Interviewer: The target is the very short patch repair endonuclease from the Terrabacteria group.

Target sequence: MRANRGISRREVLFRRALWRAGVRGYRVQTRLPGRPDITFPALRLVVFVNGCFWHRCPVCQPRLPAANAEFWSAKFRENRRRDEEARANLQAAGWDVVTVWEHEIRPDPSQRALELATMIRSRRLTHSAGTDA

Starting minibinder: SLLKTISSALVVLTKEFDNNGEATPKMLAIAKKARKLLKKEIKKSKKEKAIFQEAKSLLGVANELIIPFEANLREQKKKKKKKKKKQ

Predicted starting complex, target first:
Amino acid sequence: MRANRGISRREVLFRRALWRAGVRGYRVQTRLPGRPDITFPALRLVVFVNGCFWHRCPVCQPRLPAANAEFWSAKFRENRRRDEEARANLQAAGWDVVTVWEHEIRPDPSQRALELATMIRSRRLTHSAGTDA
Amino acid sequence: SLLKTISSALVVLTKEFDNNGEATPKMLAIAKKARKLLKKEIKKSKKEKAIFQEAKSLLGVANELIIPFEANLREQKKKKKKKKKKQ
Repeated sequence: MRANRGISRREVLFRRALWRAGVRGYRVQTRLPGRPDITFPALRLVVFVNGCFWHRCPVCQPRLPAANAEFWSAKFRENRRRDEEARANLQAAGWDVVTVWEHEIRPDPSQRALELATMIRSRRLTHSAGTDA
Repeated sequence: SLLKTISSALVVLTKEFDNNGEATPKMLAIAKKARKLLKKEIKKSKKEKAIFQEAKSLLGVANELIIPFEANLREQKKKKKKKKKKQ
């Protein structure tokens, strides 16, 4: 329906921390299944920065509103279905999928950004060695 | 009740955004008012477990609407600025 949704503050918060951790070579708002927030094409890696409430974080296990419960239940079930479908489509196309949850980056995204940066640097070293052969 | 009224308003906002793909300043204002009222209710209802938990759940909805609404409105402003520059 709507083509241009813009970039959320949650996404910006994490990307700034990723930049500070030295990570480069990513694209934003790519037209891949589920529209990942951050894409590393050379690694075939995508990152989703998800709100814990909206995407039903398994760690936070947020409660459903009781008022209009049928509507909210259906809405969140559809959100999960779409998330699962996008992940499956991306994986079938050879992409690795990473989820970064809101609770991992608010109020401080630094730790999660460093973890991802370490993973990315390790993968780049392995990829470079393989392609040089 | 207040929580039912807020929930219904948030349902309308959710449907409007899902259907149209665009937010309006009015939609954002309604979501922000809901957030303000819910924060007030949370403080007021700490000893009323059911009311407290319901208000927190609806606060989660309000927050998850405000974020994309703000992003969408910023994107709309960018498009209008680009069009004006082309003229």

All structures and binding outcomes here are computed predictions, not measurements.

The first step gives the binder asparagine in place of Gln53, alanine in place of Ser57 and glutamine in place of Asn72. Gln53 and Ser57, on helix 3, hydrogen-bond to target Arg63, while Asn72 grazes target Asn4. Is that a predicted gain or loss?

Designer: A gain, and this becomes the reference. The hydrogen bonds to Arg63 give way to packing, with Ala57 also against target Pro65. Gln72 bonds to the backbone of target Asn4 and rests on Arg5. Its longer reach may help, but no substitution is isolated.

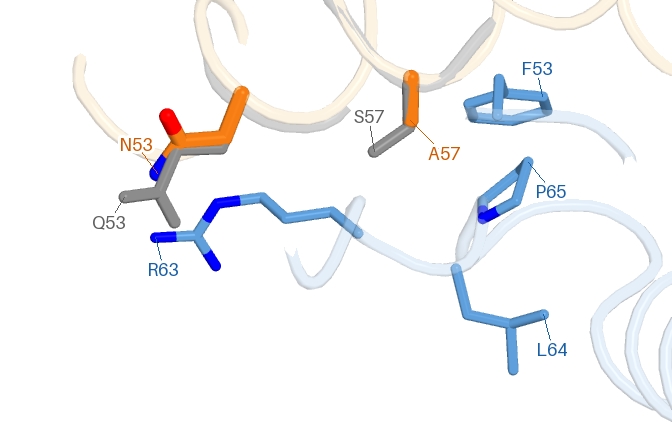
Alanine in place of Ser57 and asparagine in place of Gln53 near target Arg63 and Pro65, with old side chains gray, new ones orange and target residues blue. In every panel, a dashed line is a polar contact in that particular model; some don't hold up in repeat predictions, and the text doesn't count them.

Interviewer: On helix 1, Lys15 leans on target Phe71, and Phe17 has no lasting contact. How do arginine in place of Lys15 and methionine in place of Phe17 change predicted binding?

Designer: They leave it about as is, so the reference stands. Arginine offers Phe71 a similar long side chain, and methionine makes no stable contact either.

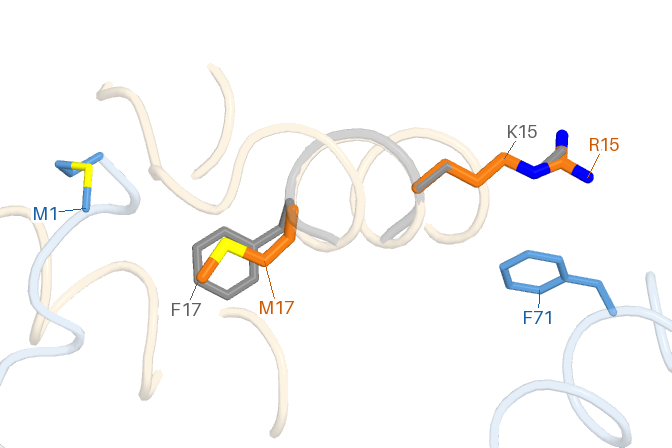
Arginine in place of Lys15 and methionine in place of Phe17, with target Met1 and Phe71.

Interviewer: Take lysine in place of Val11, asparagine in place of Gln72 and alanine in place of Glu75. Val11 touches target Asn68, Phe71 and Trp72, while the others meet the target's N-terminal loop. What is the modelled impact?

Designer: Binding strength is essentially unaffected, and nothing is kept. Lys11 loses Trp72 and Ala75 scarcely reaches target Gly6, but Asn72 bonds to the loop's backbone, perhaps compensating.

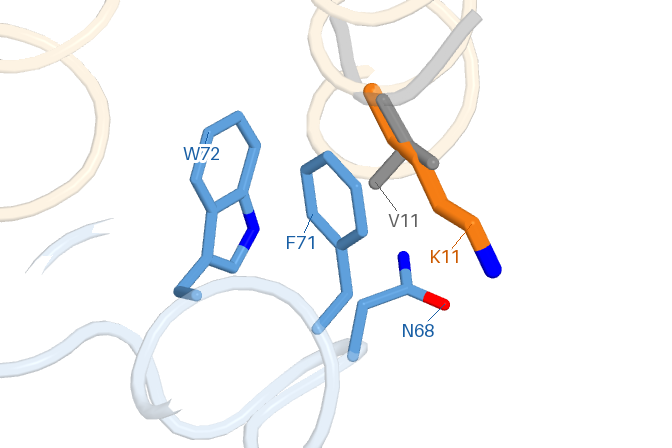
Lysine in place of Val11, with target Asn68, Phe71 and Trp72.

Interviewer: Binder Leu3 brushes target Ala67, and Glu54 bonds to the backbone of target Ala66 and Ala67. Glu64 forms a salt bridge with target Arg10 and lies against Phe53 and Trp54. With arginine in place of Leu3, leucine in place of Glu54 and arginine in place of Glu64, should we expect improvement?

Designer: No, expect a steep decline. Arg3 finds no partner, Leu54 cannot make those backbone bonds, and Arg64 keeps only Trp54. A positive charge near Arg10 is a likely contributor.

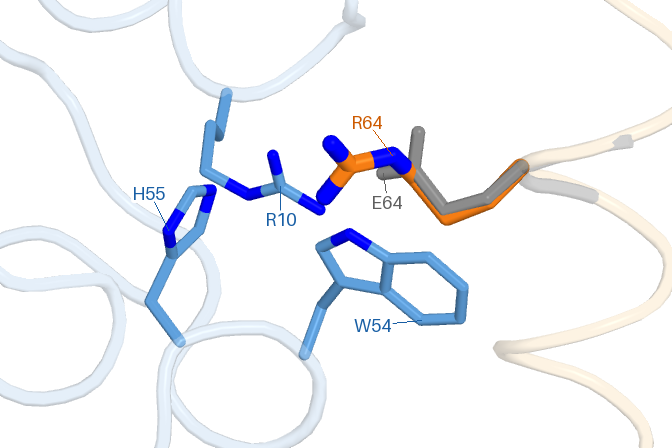
Arginine in place of Glu64, with target Arg10 and Trp54 and the old binder overlaid on the new pose.

Interviewer: Binder Leu10 rests on target Trp72, Ala57 on Arg63 and Pro65, and Arg74 bonds to target Ile7's backbone. Is predicted binding up, down or flat with methionine in place of Leu10, proline in place of Ala57 and lysine in place of Arg74?

Designer: Flat, so the reference stays. Met10 keeps Trp72 and Pro57 adds target Phe53 and Leu64, while Lys74 loses the hydrogen bond. These effects may cancel.

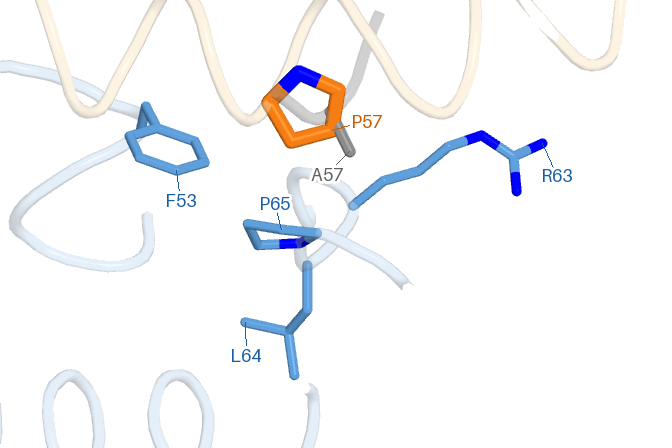
Proline in place of Ala57, with target Phe53, Arg63, Leu64 and Pro65.

Interviewer: Consider aspartate in place of Glu54, isoleucine in place of Leu58 and methionine in place of Glu64. Glu54 and Leu58 touch target Pro65, and Glu64 pairs with Arg10. How is the computed favourability of binding affected?

Designer: It goes down. Asp54 retains the backbone bonds and Ile58 still meets Pro65. Met64 packs against target Trp54 and Phe76, but that probably cannot replace the salt bridge.

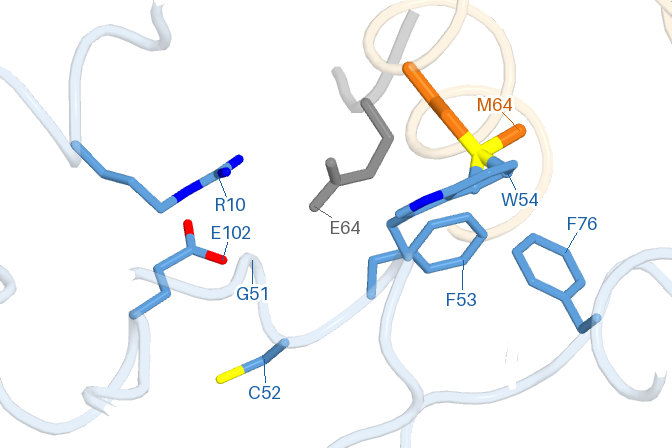
Methionine in place of Glu64, with target Arg10, Trp54 and Phe76.

Interviewer: Binder Glu54 and Ala57 both face the target loop around Pro65. Would phenylalanine in place of Glu54 and tyrosine in place of Ala57 be a predicted gain or loss?

Designer: A large loss. Tyr57 reaches target Phe53, Trp72 and Phe76, but Phe54 makes no backbone bonds, and binder Ser7 loses its bonds to Ala67 and Trp72. The rings may crowd out this polar network.

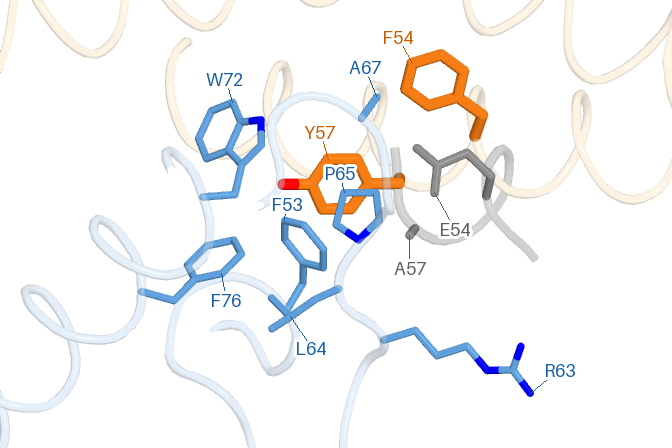
Phenylalanine in place of Glu54 and tyrosine in place of Ala57, with target Phe53, Pro65, Ala67 and Trp72.

Interviewer: Binder Thr14 sits against target Phe71, Trp72 and Lys75, Gly60 skims Phe53, and Glu64 holds Arg10. What do leucine in place of Thr14, tyrosine in place of Gly60 and serine in place of Glu64 do in the model?

Designer: They erode binding severely. Tyr60 meets Phe53 and Ser64 hydrogen-bonds to target Trp54, but the salt bridge goes, Leu14 misses Lys75, and binder Leu10 leaves Trp72. Added bulk may compound the missing charge.

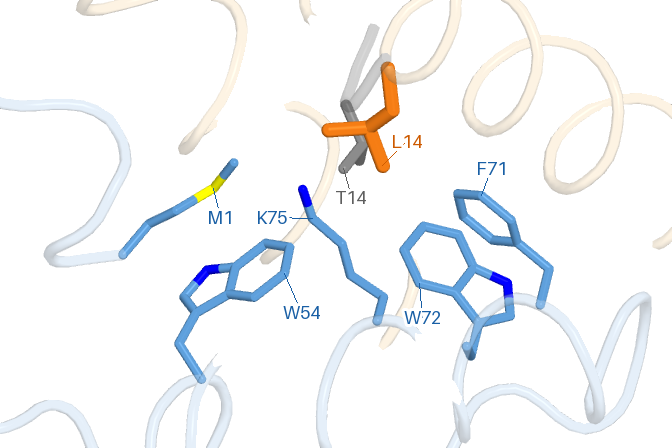
Leucine in place of Thr14, with target Phe71, Trp72 and Lys75.

Interviewer: Now arginine in place of Leu10, isoleucine in place of Glu64 and tyrosine in place of Leu65. Leu10 contacts target Trp72, and the other two contact Trp54. What is the predicted impact?

Designer: Binding strength decreases sharply. No reliable bound arrangement emerges, so contacts cannot explain it. Disturbing both tryptophan sites and the salt bridge may be too much.

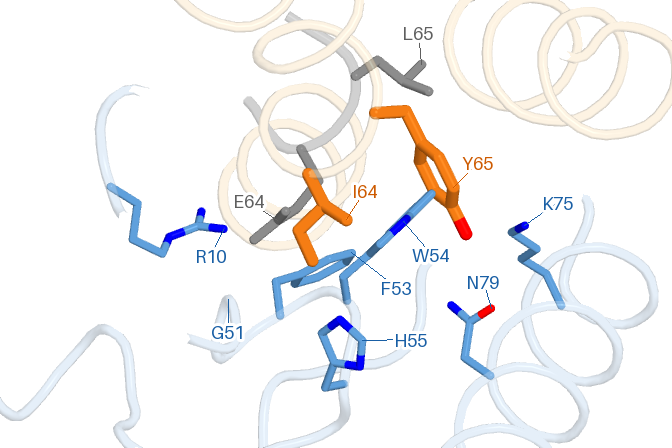
Isoleucine in place of Glu64 and tyrosine in place of Leu65, overlaid on the reference pose near target Arg10 and Trp54.

Interviewer: Binder Val11 touches target Asn68 and the neighbouring aromatic rings, and Gln72 bonds to target Asn4. Should we expect improvement from alanine in place of Val11 and aspartate in place of Gln72?

Designer: No, expect a decline. Ala11 keeps Phe71 and Trp72 but loses Asn68, and Asp72 loses hold of the loop, perhaps because it has no amide to donate a hydrogen bond.

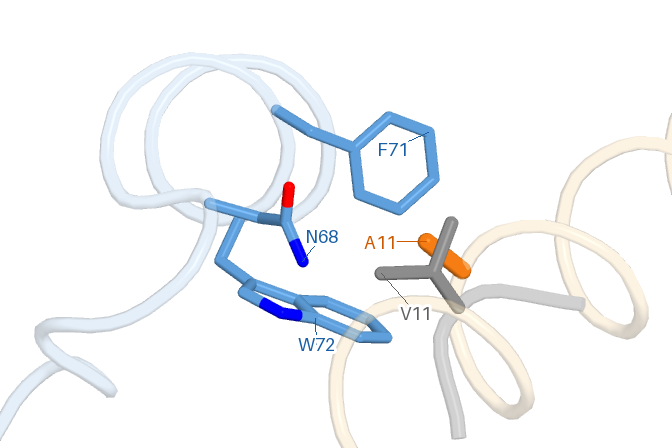
Alanine in place of Val11, with target Asn68, Phe71 and Trp72.

Interviewer: What about lysine in place of Gly21, a loop residue without a steady contact, and valine in place of Glu64, the partner of target Arg10? Up, down or flat?

Designer: Down, by prediction. Lys21 only brushes target Met1 and Ala3. Val64 keeps Trp54 but cannot pair with Arg10, and binder Leu65, Ala71 and Gln72 lose contacts too. That suggests the glutamate helps seat helix 3.

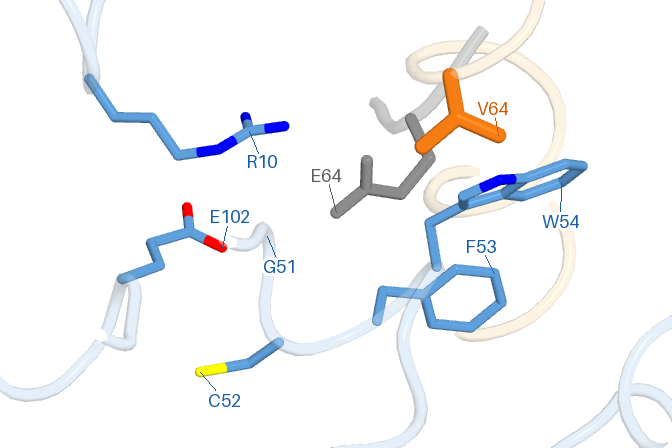
Valine in place of Glu64, with target Arg10, Phe53 and Trp54.

Interviewer: Binder Ser7 hydrogen-bonds to target Ala67, Asn68 and Trp72, and Leu65 lies on Trp54. How do alanine in place of Ser7 and proline in place of Leu65 affect modelled favourability?

Designer: It goes down. Without the hydroxyl, Ala7 makes none of those bonds. Pro65 in the binder still touches Trp54 but may strain its helix, so either substitution could be responsible.

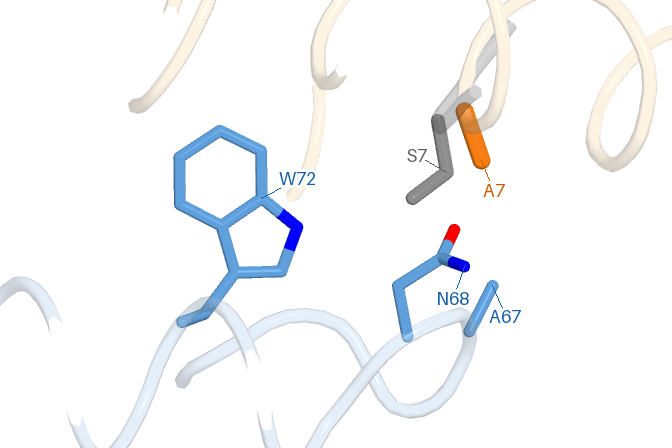
Alanine in place of Ser7, with target Ala67, Asn68 and Trp72.

Interviewer: Take asparagine in place of Lys15, leucine in place of Glu54 and asparagine in place of Gln72. The old residues contact target Phe71, the Ala66 loop and Asn4, respectively. A predicted gain or loss?

Designer: Neither, and the reference holds. Asn15 keeps Phe71, Asn72 bonds to the Asn4 and Arg5 backbone, and Leu54 covers target Pro65, Ala66 and Ala67. Packing can apparently substitute for hydrogen bonds there, which points to Arg64 in the earlier variant containing Leu54.

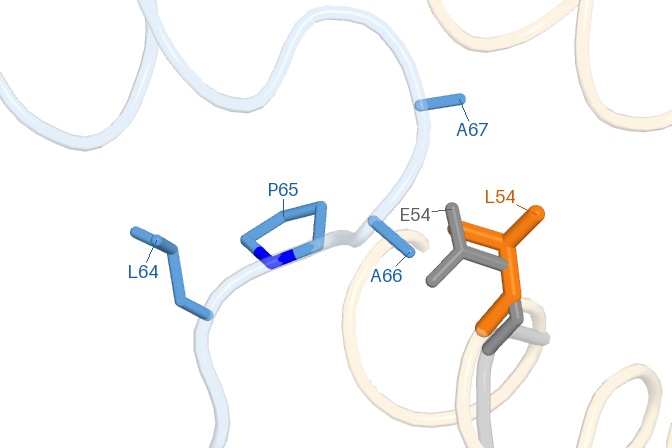
Leucine in place of Glu54, with target Pro65, Ala66 and Ala67.

Interviewer: Binder Val11 and Thr14 sit on target Phe71 and Trp72, with Gly60 near Phe53. How do tyrosine in place of Val11, tyrosine in place of Thr14 and tryptophan in place of Gly60 change predicted binding?

Designer: They erode it heavily, and the binder has no dependable placement. Such large rings may not fit where small residues face the target's own aromatics.

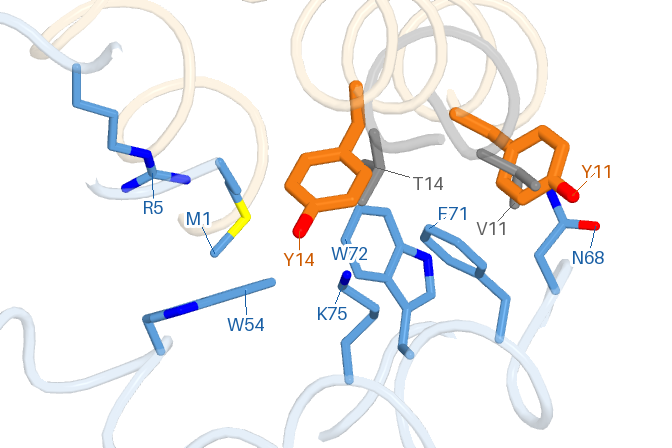
Tyrosine in place of both Val11 and Thr14, with target Phe71, Trp72 and Lys75.

Interviewer: Binder Asp18 pairs with target Lys75 and Glu64 with Arg10, while Glu70 grazes Arg9. What is the computed impact of asparagine in place of Asp18, leucine in place of Glu64 and aspartate in place of Glu70?

Designer: Binding strength decreases greatly, and the binder shifts. Leu64 meets target Trp54 and Phe76, but Asn18 and Asp70 have no stable partners. Losing both salt bridges probably loosens both contacting helices.

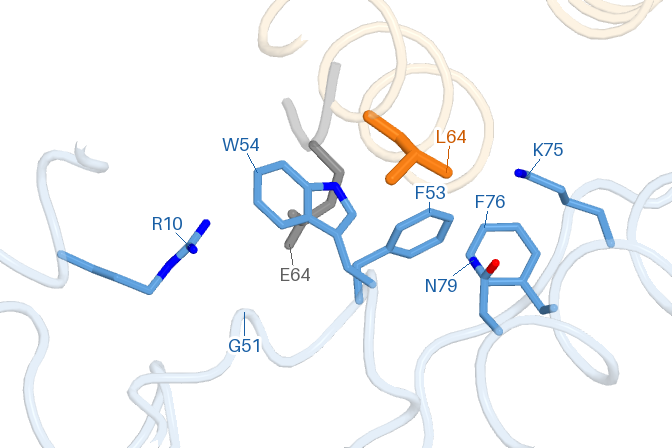
Leucine in place of Glu64, with target Arg10, Trp54 and Phe76.

Interviewer: Binder Glu54 and Arg74 bond to target backbone, and Glu64 to Arg10. Should we expect improvement with arginine in place of Glu54, tyrosine in place of Glu64 and methionine in place of Arg74?

Designer: No, expect a large decline. Tyr64 hydrogen-bonds to target Trp54, but Arg54 merely rests on Ala66 and Met74 disengages. The loss of polar anchors along helix 3 is the likely cause.

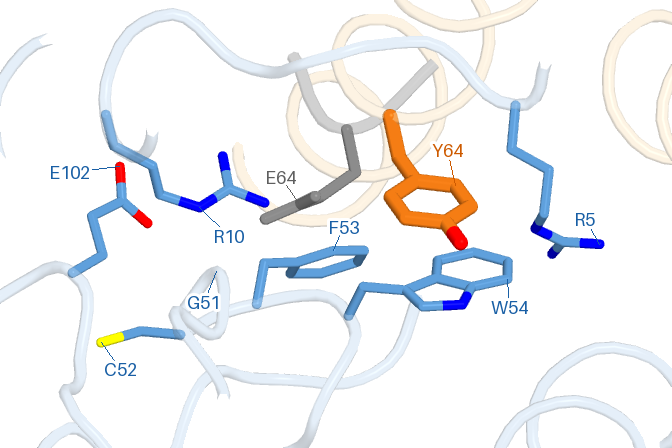
Tyrosine in place of Glu64, with target Arg10, Phe53 and Trp54.

Interviewer: Binder Lys4 skims target Ala67 and Asn68, Glu54 bonds to that loop, and Lys79 has no lasting contact. Is the prediction up, down or flat for glutamine in place of Lys4, aspartate in place of Glu54 and glutamine in place of Lys79?

Designer: Up, and all three enter the reference. Gln4 hydrogen-bonds to Asn68, Asp54 preserves the backbone bonds, and Gln79 stays free, though binder Gln72 loses its bond to Asn4. The new bond may help, as may less positive charge facing a basic target.

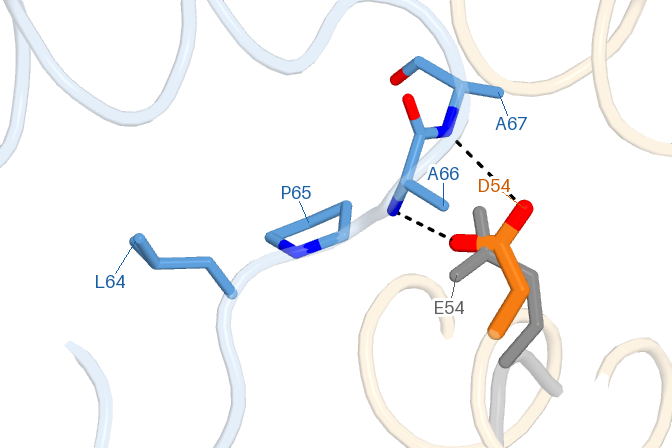
Aspartate in place of Glu54, with target Pro65, Ala66 and Ala67.

Interviewer: Binder Val11 still touches target Asn68, Phe71 and Trp72, and Pro68 brushes Arg5. How do lysine in place of Val11 and serine in place of Pro68 affect computed favourability?

Designer: It goes up, giving a new reference. Lys11 touches only Phe71, Ser68 has no steady partner, and binder Ser8 changes how it bonds to target Asn68. Contacts hardly explain the gain. Lys11 appeared earlier in a neutral step, so removing proline from helix 3 may matter.

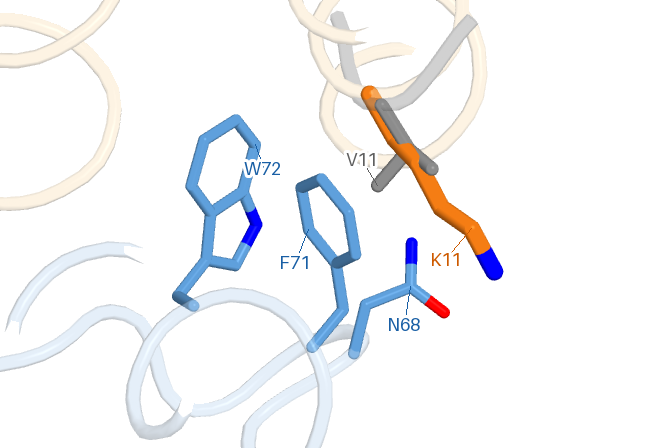
Lysine in place of Val11, with target Asn68, Phe71 and Trp72.

Interviewer: Binder Lys11 rests on target Phe71, and Glu64 meets Arg10 and Trp54. Would valine in place of Lys11 and phenylalanine in place of Glu64 be a predicted gain or loss?

Designer: A loss. Val11 regains Asn68 and Trp72, and Phe64 keeps Trp54, but the salt bridge disappears. That probably contributes, although undoing the lysine may as well.

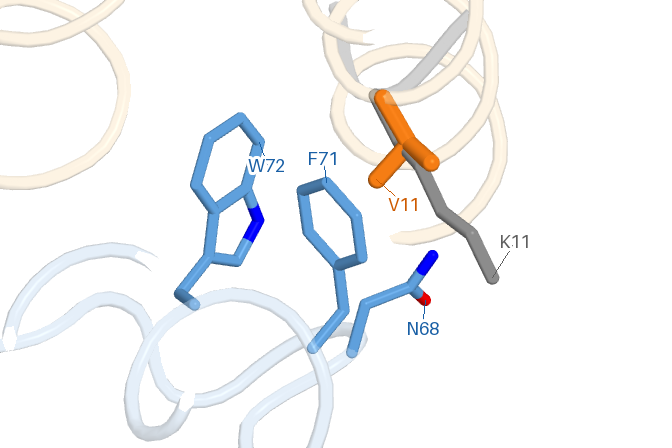
Valine in place of Lys11, with target Asn68, Phe71 and Trp72.

Interviewer: Which design comes out best overall?

Designer: The current reference, predicted to bind far better than the start, with a confidently modelled interface. It carries Gln4, Lys11, Asn53, Asp54, Ala57, Ser68, Gln72 and Gln79.

Its sequence: SLLQTISSALKVLTKEFDNNGEATPKMLAIAKKARKLLKKEIKKSKKEKAIFNDAKALLGVANELIISFEAQLREQKKQKKKKKKKQ

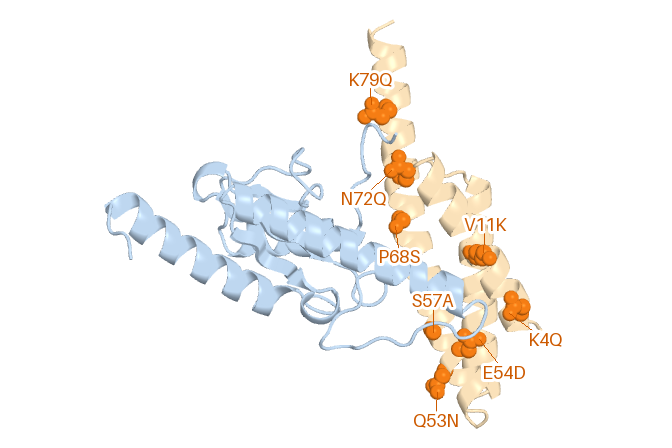
The final complex, with the target pale blue, the binder pale orange and side chains that differ from the start as orange spheres.

Interviewer: What does this target want from a binder?

Designer: The predictions favor glutamate at binder position 64, facing target Arg10 and Trp54. Every variant replacing it fares worse, though it is never changed alone. Elsewhere on helix 3, they favor a short acid at 54 for the target's Ala66 and Ala67 backbone, a compact residue at 57, and hydrophobic residues at 58, 61 and 65 against target Pro65, Phe53 and Trp54. An amide at 72 and arginine at 74 hold the target's N-terminal loop.

On helix 1, they favor Gln4, Ser7 and Ser8 for hydrogen bonds around target Asn68, Leu10 and Thr14 against Trp72, and Asp18 opposite Lys75. Positions 11 and 15 tolerate some variety beside Phe71.

They argue against combining large rings at binder positions 11, 14, 54, 57 and 60, and against giving up salt bridges or Ser7's hydrogen bonds for extra hydrophobic contact.